User: The target is a DUF5753 domain-containing protein from Actinomycetes: MPTKRAELDALLRFYEASQEDIDEIKTLAKGANQRGWWQACRGAVPRWFRRYVGLESAAVEIRTFETELIPGLLQTESYTTAIIEALNPELSGEERDRQVKVRAERQTRLLHGGQTRLLAVVSEGAIRRMVGGPEVMREQLRFLLEVRGPAKLEVQVIPNDAGAHPATGFPFVLLRFPNDVAPTLAHTESLTSAAYHDRQADVDTYTLTFDRLRAAALSPSASAALLEQVVSELESV

The starting binder is a nanobody: QLQLVESGGGLVQAGGSMRLSCAASRNIKFLLTGWHRQAPGKQRELVAKIFLSYTEYADSVKGRFTISRDNTKNTVYLQMNSLKVEDTAVYYCAAYQYSLDRWYWGQGTQVTVSS

Modelled complex:
């Protein structure tokens, strides 16, 4: 009979205790066994990202802070395509299409298949960066406006005139898992690798930092108004 | 409010084909949309769903049915090929709006497959 101990053991194995921890992550998120879907797209994404997708699929709450790009779970296919082409211009069209499909499946399973709550704070720079040109970016911002709402997704923007804030230049993700026994995890990425922070002091620091970022950000309604303003500006270009 | 109106149902012989359409009253580009069906005396079951480029099918219809969408017409389609008597059901169009955590349903269209 599965227990909270089995779920904790899975997370500990993910942090290099044993290979069995990874298998238990899939079990930890009930219903996520169907969400082991990301395994079928091996070769389409780097190993560190496949690991992240597994943890993301198990989370009940995701808090994300981004400075330059729209968070991956909130990207449209055109936006994602533009990013992949910029990062890996030598990918075949077939490999790129597989990566785009992985992201679409992440979105579908998270946004429509479960109860995961998402809290996103993005810098104004991220919503103004012209990824893929004005039409791609306009579509991307309209997607954010469509999916945000009181039920499952809050989107807040830190305006350019807010000045310095606690995590200037340091994007990160906080993942909260089912059950009190499974600890919250902070995740940071570099170009080719990822770091996971599970020590309580580190998690507490990232949690406090995220709370301060939300305080520096516009309210959800004012953030939506800014998003609409940027969309309108792109339409006049 | 989102309104969904199905069309294209009717009578078809086993082995035949049929295409269902679902017209939405507003833009559905960023919604999860799909088709469910309910045979007499049975529970409603998922047939197919689509979100952006992602599609998913019930095992019983894989390889025979294709879901697609025309965002310029706000319309979701279900192409049903190699129809079987077991496919006889009322087919419902459905859409999910994530921002409101709300499902919307059409009134349904009858599909009857005769042997």

Where does it sit?

Model: Against target helices bearing E77, T108, H112 and F143, and a loop and strand running from R148 to L153. Numbering is sequential along each chain. All structures and outcomes here are computed, not measured. Each variant is compared with the parent, the best design so far.

User: Does the F30M/S99Q variant lose affinity?

Model: Yes, it is predicted to. In the parent, CDR1's F30 lies against target E139, R142, F143 and E146, while CDR3's S99 hydrogen-bonds to the target's E146 backbone. The variant has no reliable pose, and neither edit can be blamed alone.

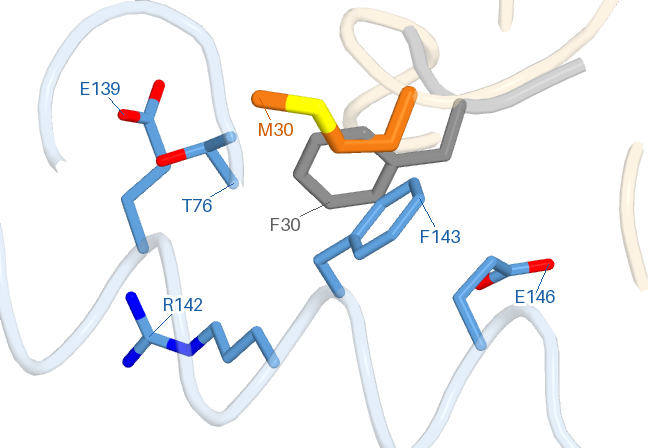
F30M near target E139, R142 and F143, with the old side chain gray, the new orange and target residues blue. Only one of the repeated predictions is pictured each time, with dashes for its possible hydrogen bonds; the description keeps to bonds found in a majority of the models.

User: Is Y96T predicted to be the better binder?

Model: No, predicted worse. Y96 in CDR3 touches target H112 and hydrogen-bonds to K152. Threonine may be too short to reach them, though its placement is uncertain.

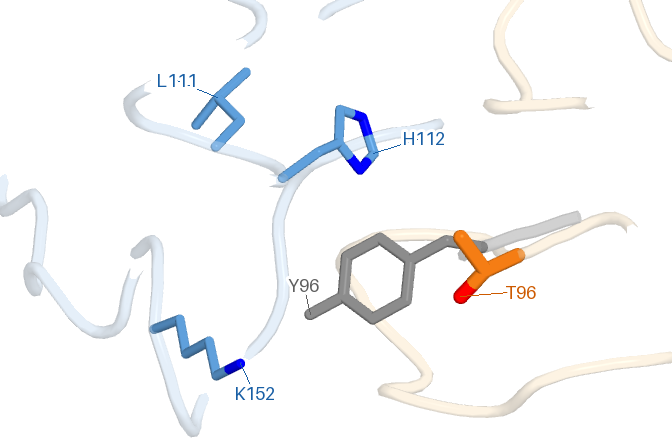
Y96T with target L111, H112 and K152.

User: How would you categorise Y54F?

Model: Strongly affinity-enhancing in the prediction, so it becomes the parent. Either ring at this CDR2 position rests on target A104, E105 and T108; dropping the hydroxyl may make burial easier. Elsewhere, binder L31 and Y98 gain contact with target E146, and Y98 bonds to H112, while binder Y96 loses its hold on target H112 and K152.

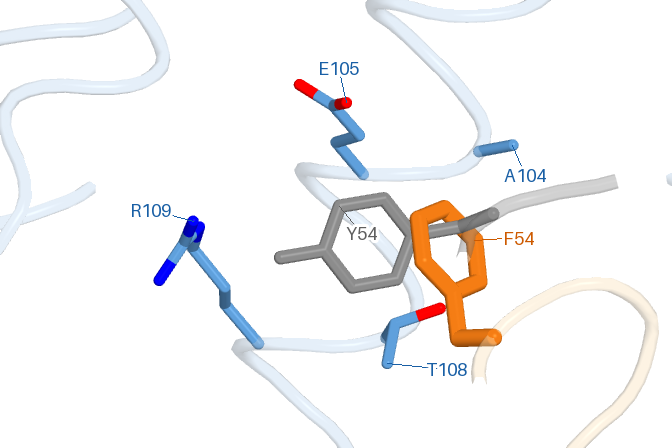
Y54F with target A104, E105 and T108.

User: Is it fair to say Y96H/S99G outperforms the parent?

Model: Yes, it is predicted to, and both edits carry forward. The pose shifts. Y96 only grazes target A151, whereas H96 hydrogen-bonds to H112. G99 replaces a marginal serine and forms backbone-to-backbone hydrogen bonds with target V147, A151 and K152, perhaps because glycine allows a closer approach. Binder E56 also gains a salt bridge to target R109. This variant cannot separate the two edits.

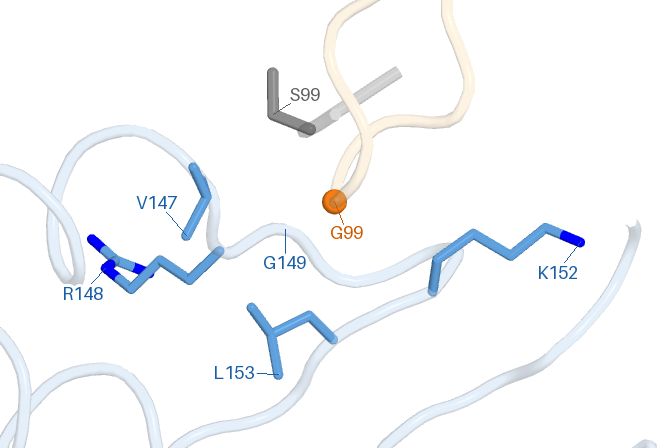
S99G near target V147 and K152, with the old binder laid onto the new pose.

User: Does Q97N give better affinity than the parent has?

Model: No, poorer predicted affinity. Q97 in CDR3 hydrogen-bonds to the target backbone at E146 and R148. Asparagine only brushes E146 and V147, suggesting that the amide needs glutamine's longer reach.

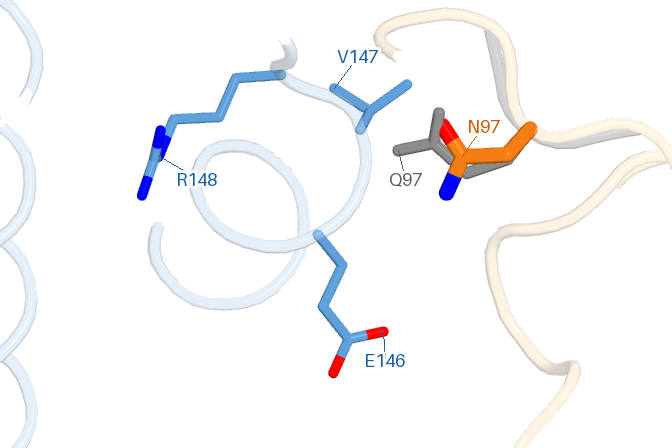
Q97N with target E146, V147 and R148.

User: After H96N and Y98V, how well does it bind?

Model: Far less well, by prediction. N96 loses the bond to target H112. V98 still touches target L111 and K152, but lacks tyrosine's hydrogen bonds to the T116 and K152 backbone. Either loss in CDR3 could matter.

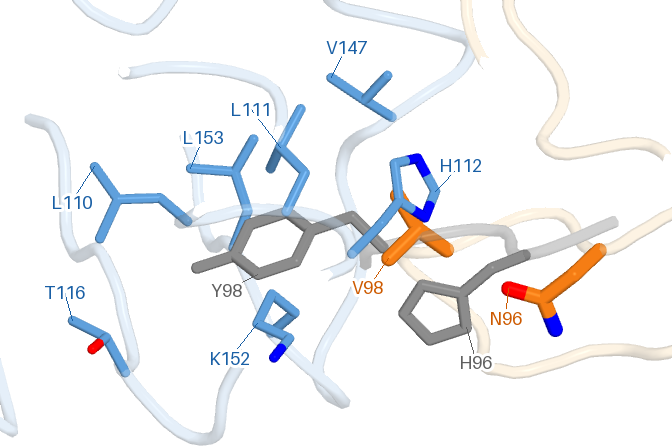
Y98V and H96N with target L111, H112, T116 and K152.

User: Does F54N lose affinity?

Model: Yes, predicted affinity falls. Asparagine hydrogen-bonds to target T108 and the A104 backbone, but gives up the ring's packing against E105 and T108. Nonpolar coverage of this helix seems worth more than those bonds.

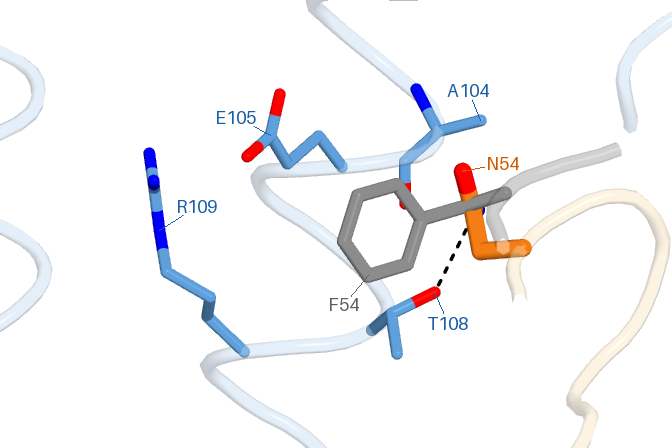
F54N with target A104, E105 and T108.

User: Is L32W predicted to be the better binder?

Model: No, predicted far worse. L32 in CDR1 touches target H112. Tryptophan also reaches T108 and the L111 backbone, but binder F51 loses target Q107 and H112, and binder L52 loses E77. The large ring probably crowds its neighbours.

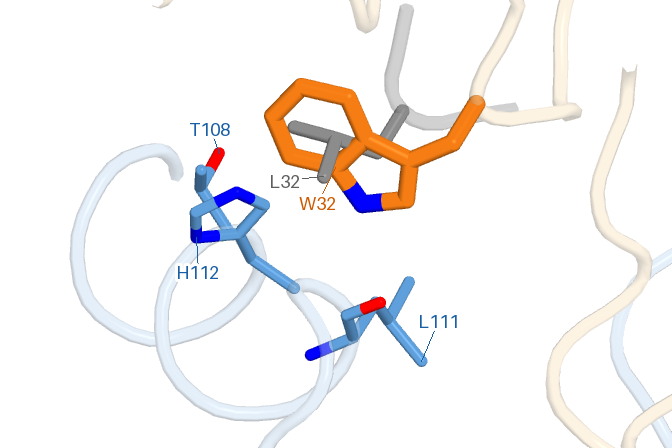
L32W with target T108, L111 and H112.

User: Is L100T affinity-enhancing, reducing or neutral?

Model: Neutral as modelled, so the parent stays. L100 in CDR3 rests on target P150, while threonine only skims that loop. The leucine contact apparently contributes little.

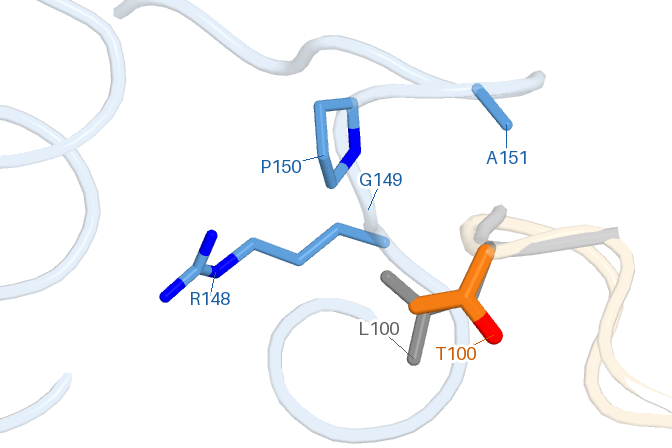
L100T near target G149 and P150, with the old binder laid onto the new pose.

User: Does L52F outperform the parent?

Model: Yes, by a wide predicted margin, and it becomes the parent. Leucine at this CDR2 position touches only target E77; phenylalanine reaches T76, E77, Q107 and F143. The ring plausibly fills space that leucine leaves open.

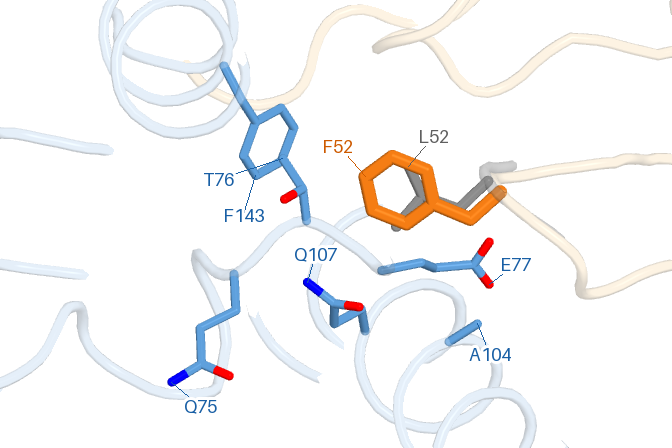
L52F with target T76, E77, Q107 and F143.

User: Do F54M and G99P together give better affinity?

Model: No, much poorer computed affinity. M54 keeps the ring's target partners. P99 touches target V147 and R148, but glycine's backbone bonds vanish, the pose shifts, and binder E56 loses its salt bridge. Proline, rigid and lacking a backbone NH, is the likelier cause, although methionine may contribute.

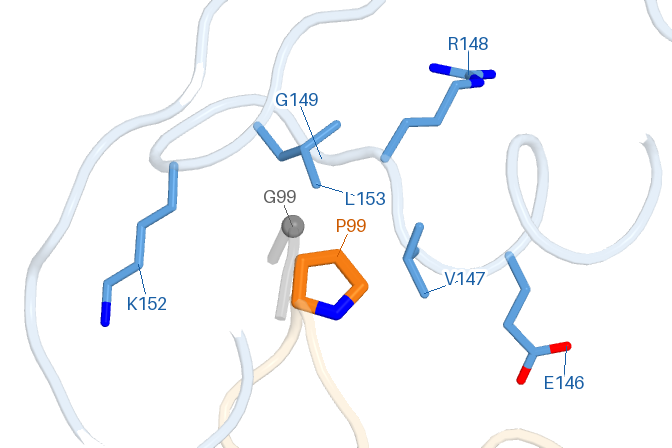
G99P with target V147, R148 and K152.

User: After F51Y and S53N, how well does it bind?

Model: It is expected to bind less well. In CDR2, Y51 keeps target Q107, T108 and H112 but loses F143. N53 touches target E77 and K101 without serine's hydrogen bonds to E77. Binder F52 also loses target Q107. Each edit's share is unresolved.

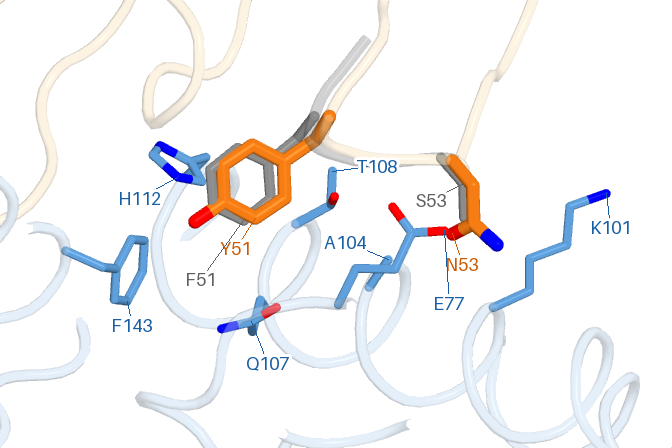
F51Y and S53N with target E77, K101, Q107 and F143.

User: Does G99S lose affinity?

Model: Yes, a loss is predicted. Serine bonds to the target's E146 backbone and touches V147, but glycine's backbone bonds disappear, as do bonds from binder Q97 and Y98. New salt bridges elsewhere apparently do not compensate. This single edit supports glycine's own contribution, probably through its close fit against the loop.

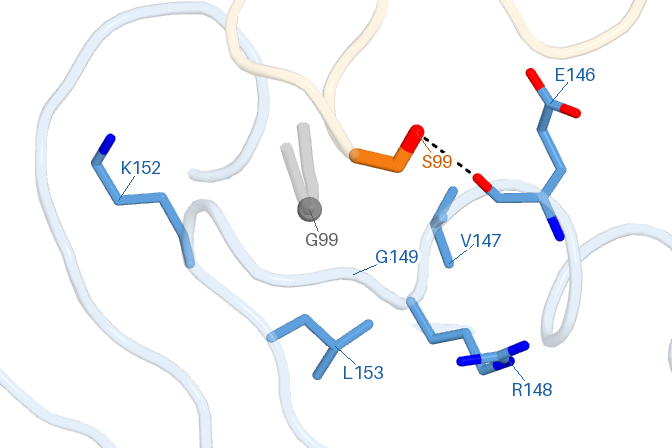
G99S with target E146, V147 and K152.

User: Is F54D/D101Y predicted to be the better binder?

Model: No, predicted far worse. In the parent, F54 covers target A104, E105 and T108, and CDR3's D101 touches target K152. Aspartate near E105 might be repelled, but no dependable pose is available to explain the result, and the edits are not separated.

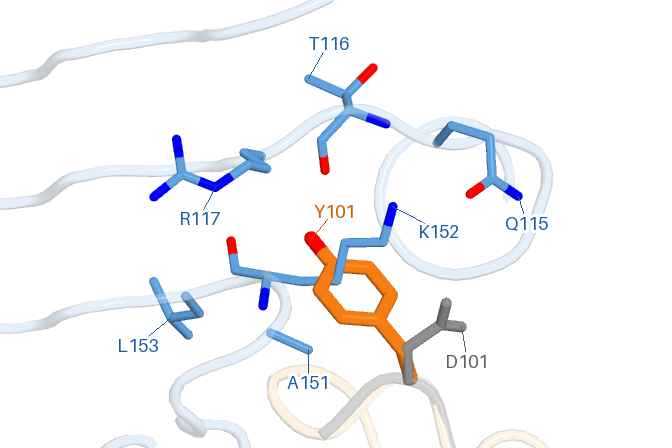
D101Y near target R117 and K152, with the variant laid onto the parent's pose.

User: How would you categorise L32W on the current parent?

Model: Strongly affinity-reducing in the prediction. Leucine contacts target H112, while the tryptophan variant cannot be placed with confidence. Crowding remains a plausible reason.

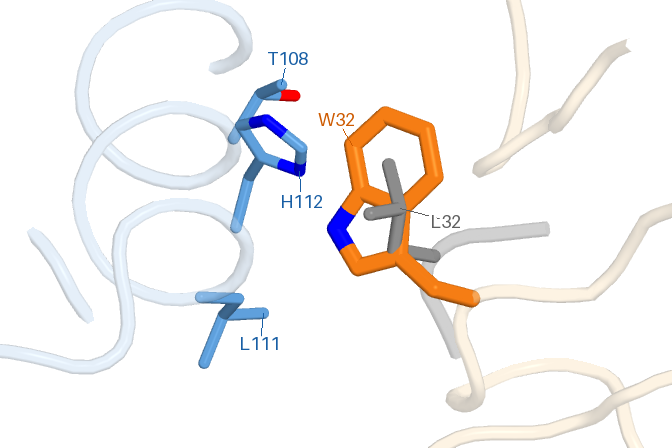
L32W with target T108, L111 and H112.

User: Which design is best overall?

Model: The one carrying L52F, Y54F, Y96H and S99G. It is predicted to bind far better than the start, with a confidently modelled interface: QLQLVESGGGLVQAGGSMRLSCAASRNIKFLLTGWHRQAPGKQRELVAKIFFSFTEYADSVKGRFTISRDNTKNTVYLQMNSLKVEDTAVYYCAAHQYGLDRWYWGQGTQVTVSS

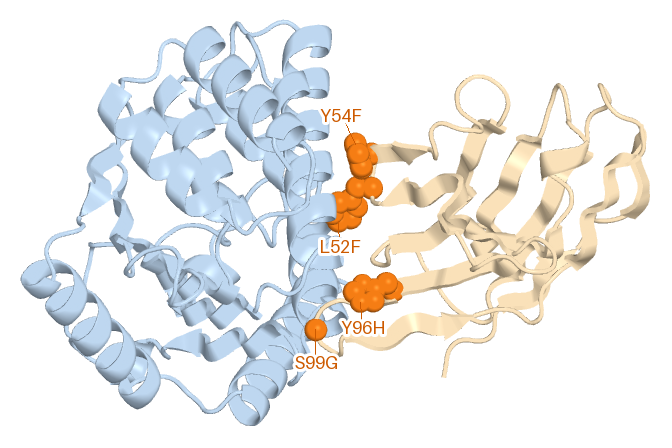
The final complex, with the target pale blue, the binder pale orange and side chains that differ from the start as orange spheres.

User: What does this target want from a binder?

Model: The predictions favor phenylalanines in CDR2, with F52 against target T76, E77, Q107 and F143, and F54 on the helix at A104, E105 and T108. In CDR3 they favor hydrogen bonds to the target backbone, through glutamine's reach at 97 and glycine's compactness at 99.

Binder F30, F51 and Y98 add aromatic packing, S53 and H96 bond to target E77 and H112, and binder K29 and E56 form salt bridges with target E139 and R109, though their individual contributions are not isolated. Binder position 100 tolerates threonine.

The predictions disfavor tryptophan at 32, polar groups at 54, a shorter amide at 97, and replacing glycine at 99. Added contacts appear most useful when they leave the neighbouring packing and backbone bonds intact.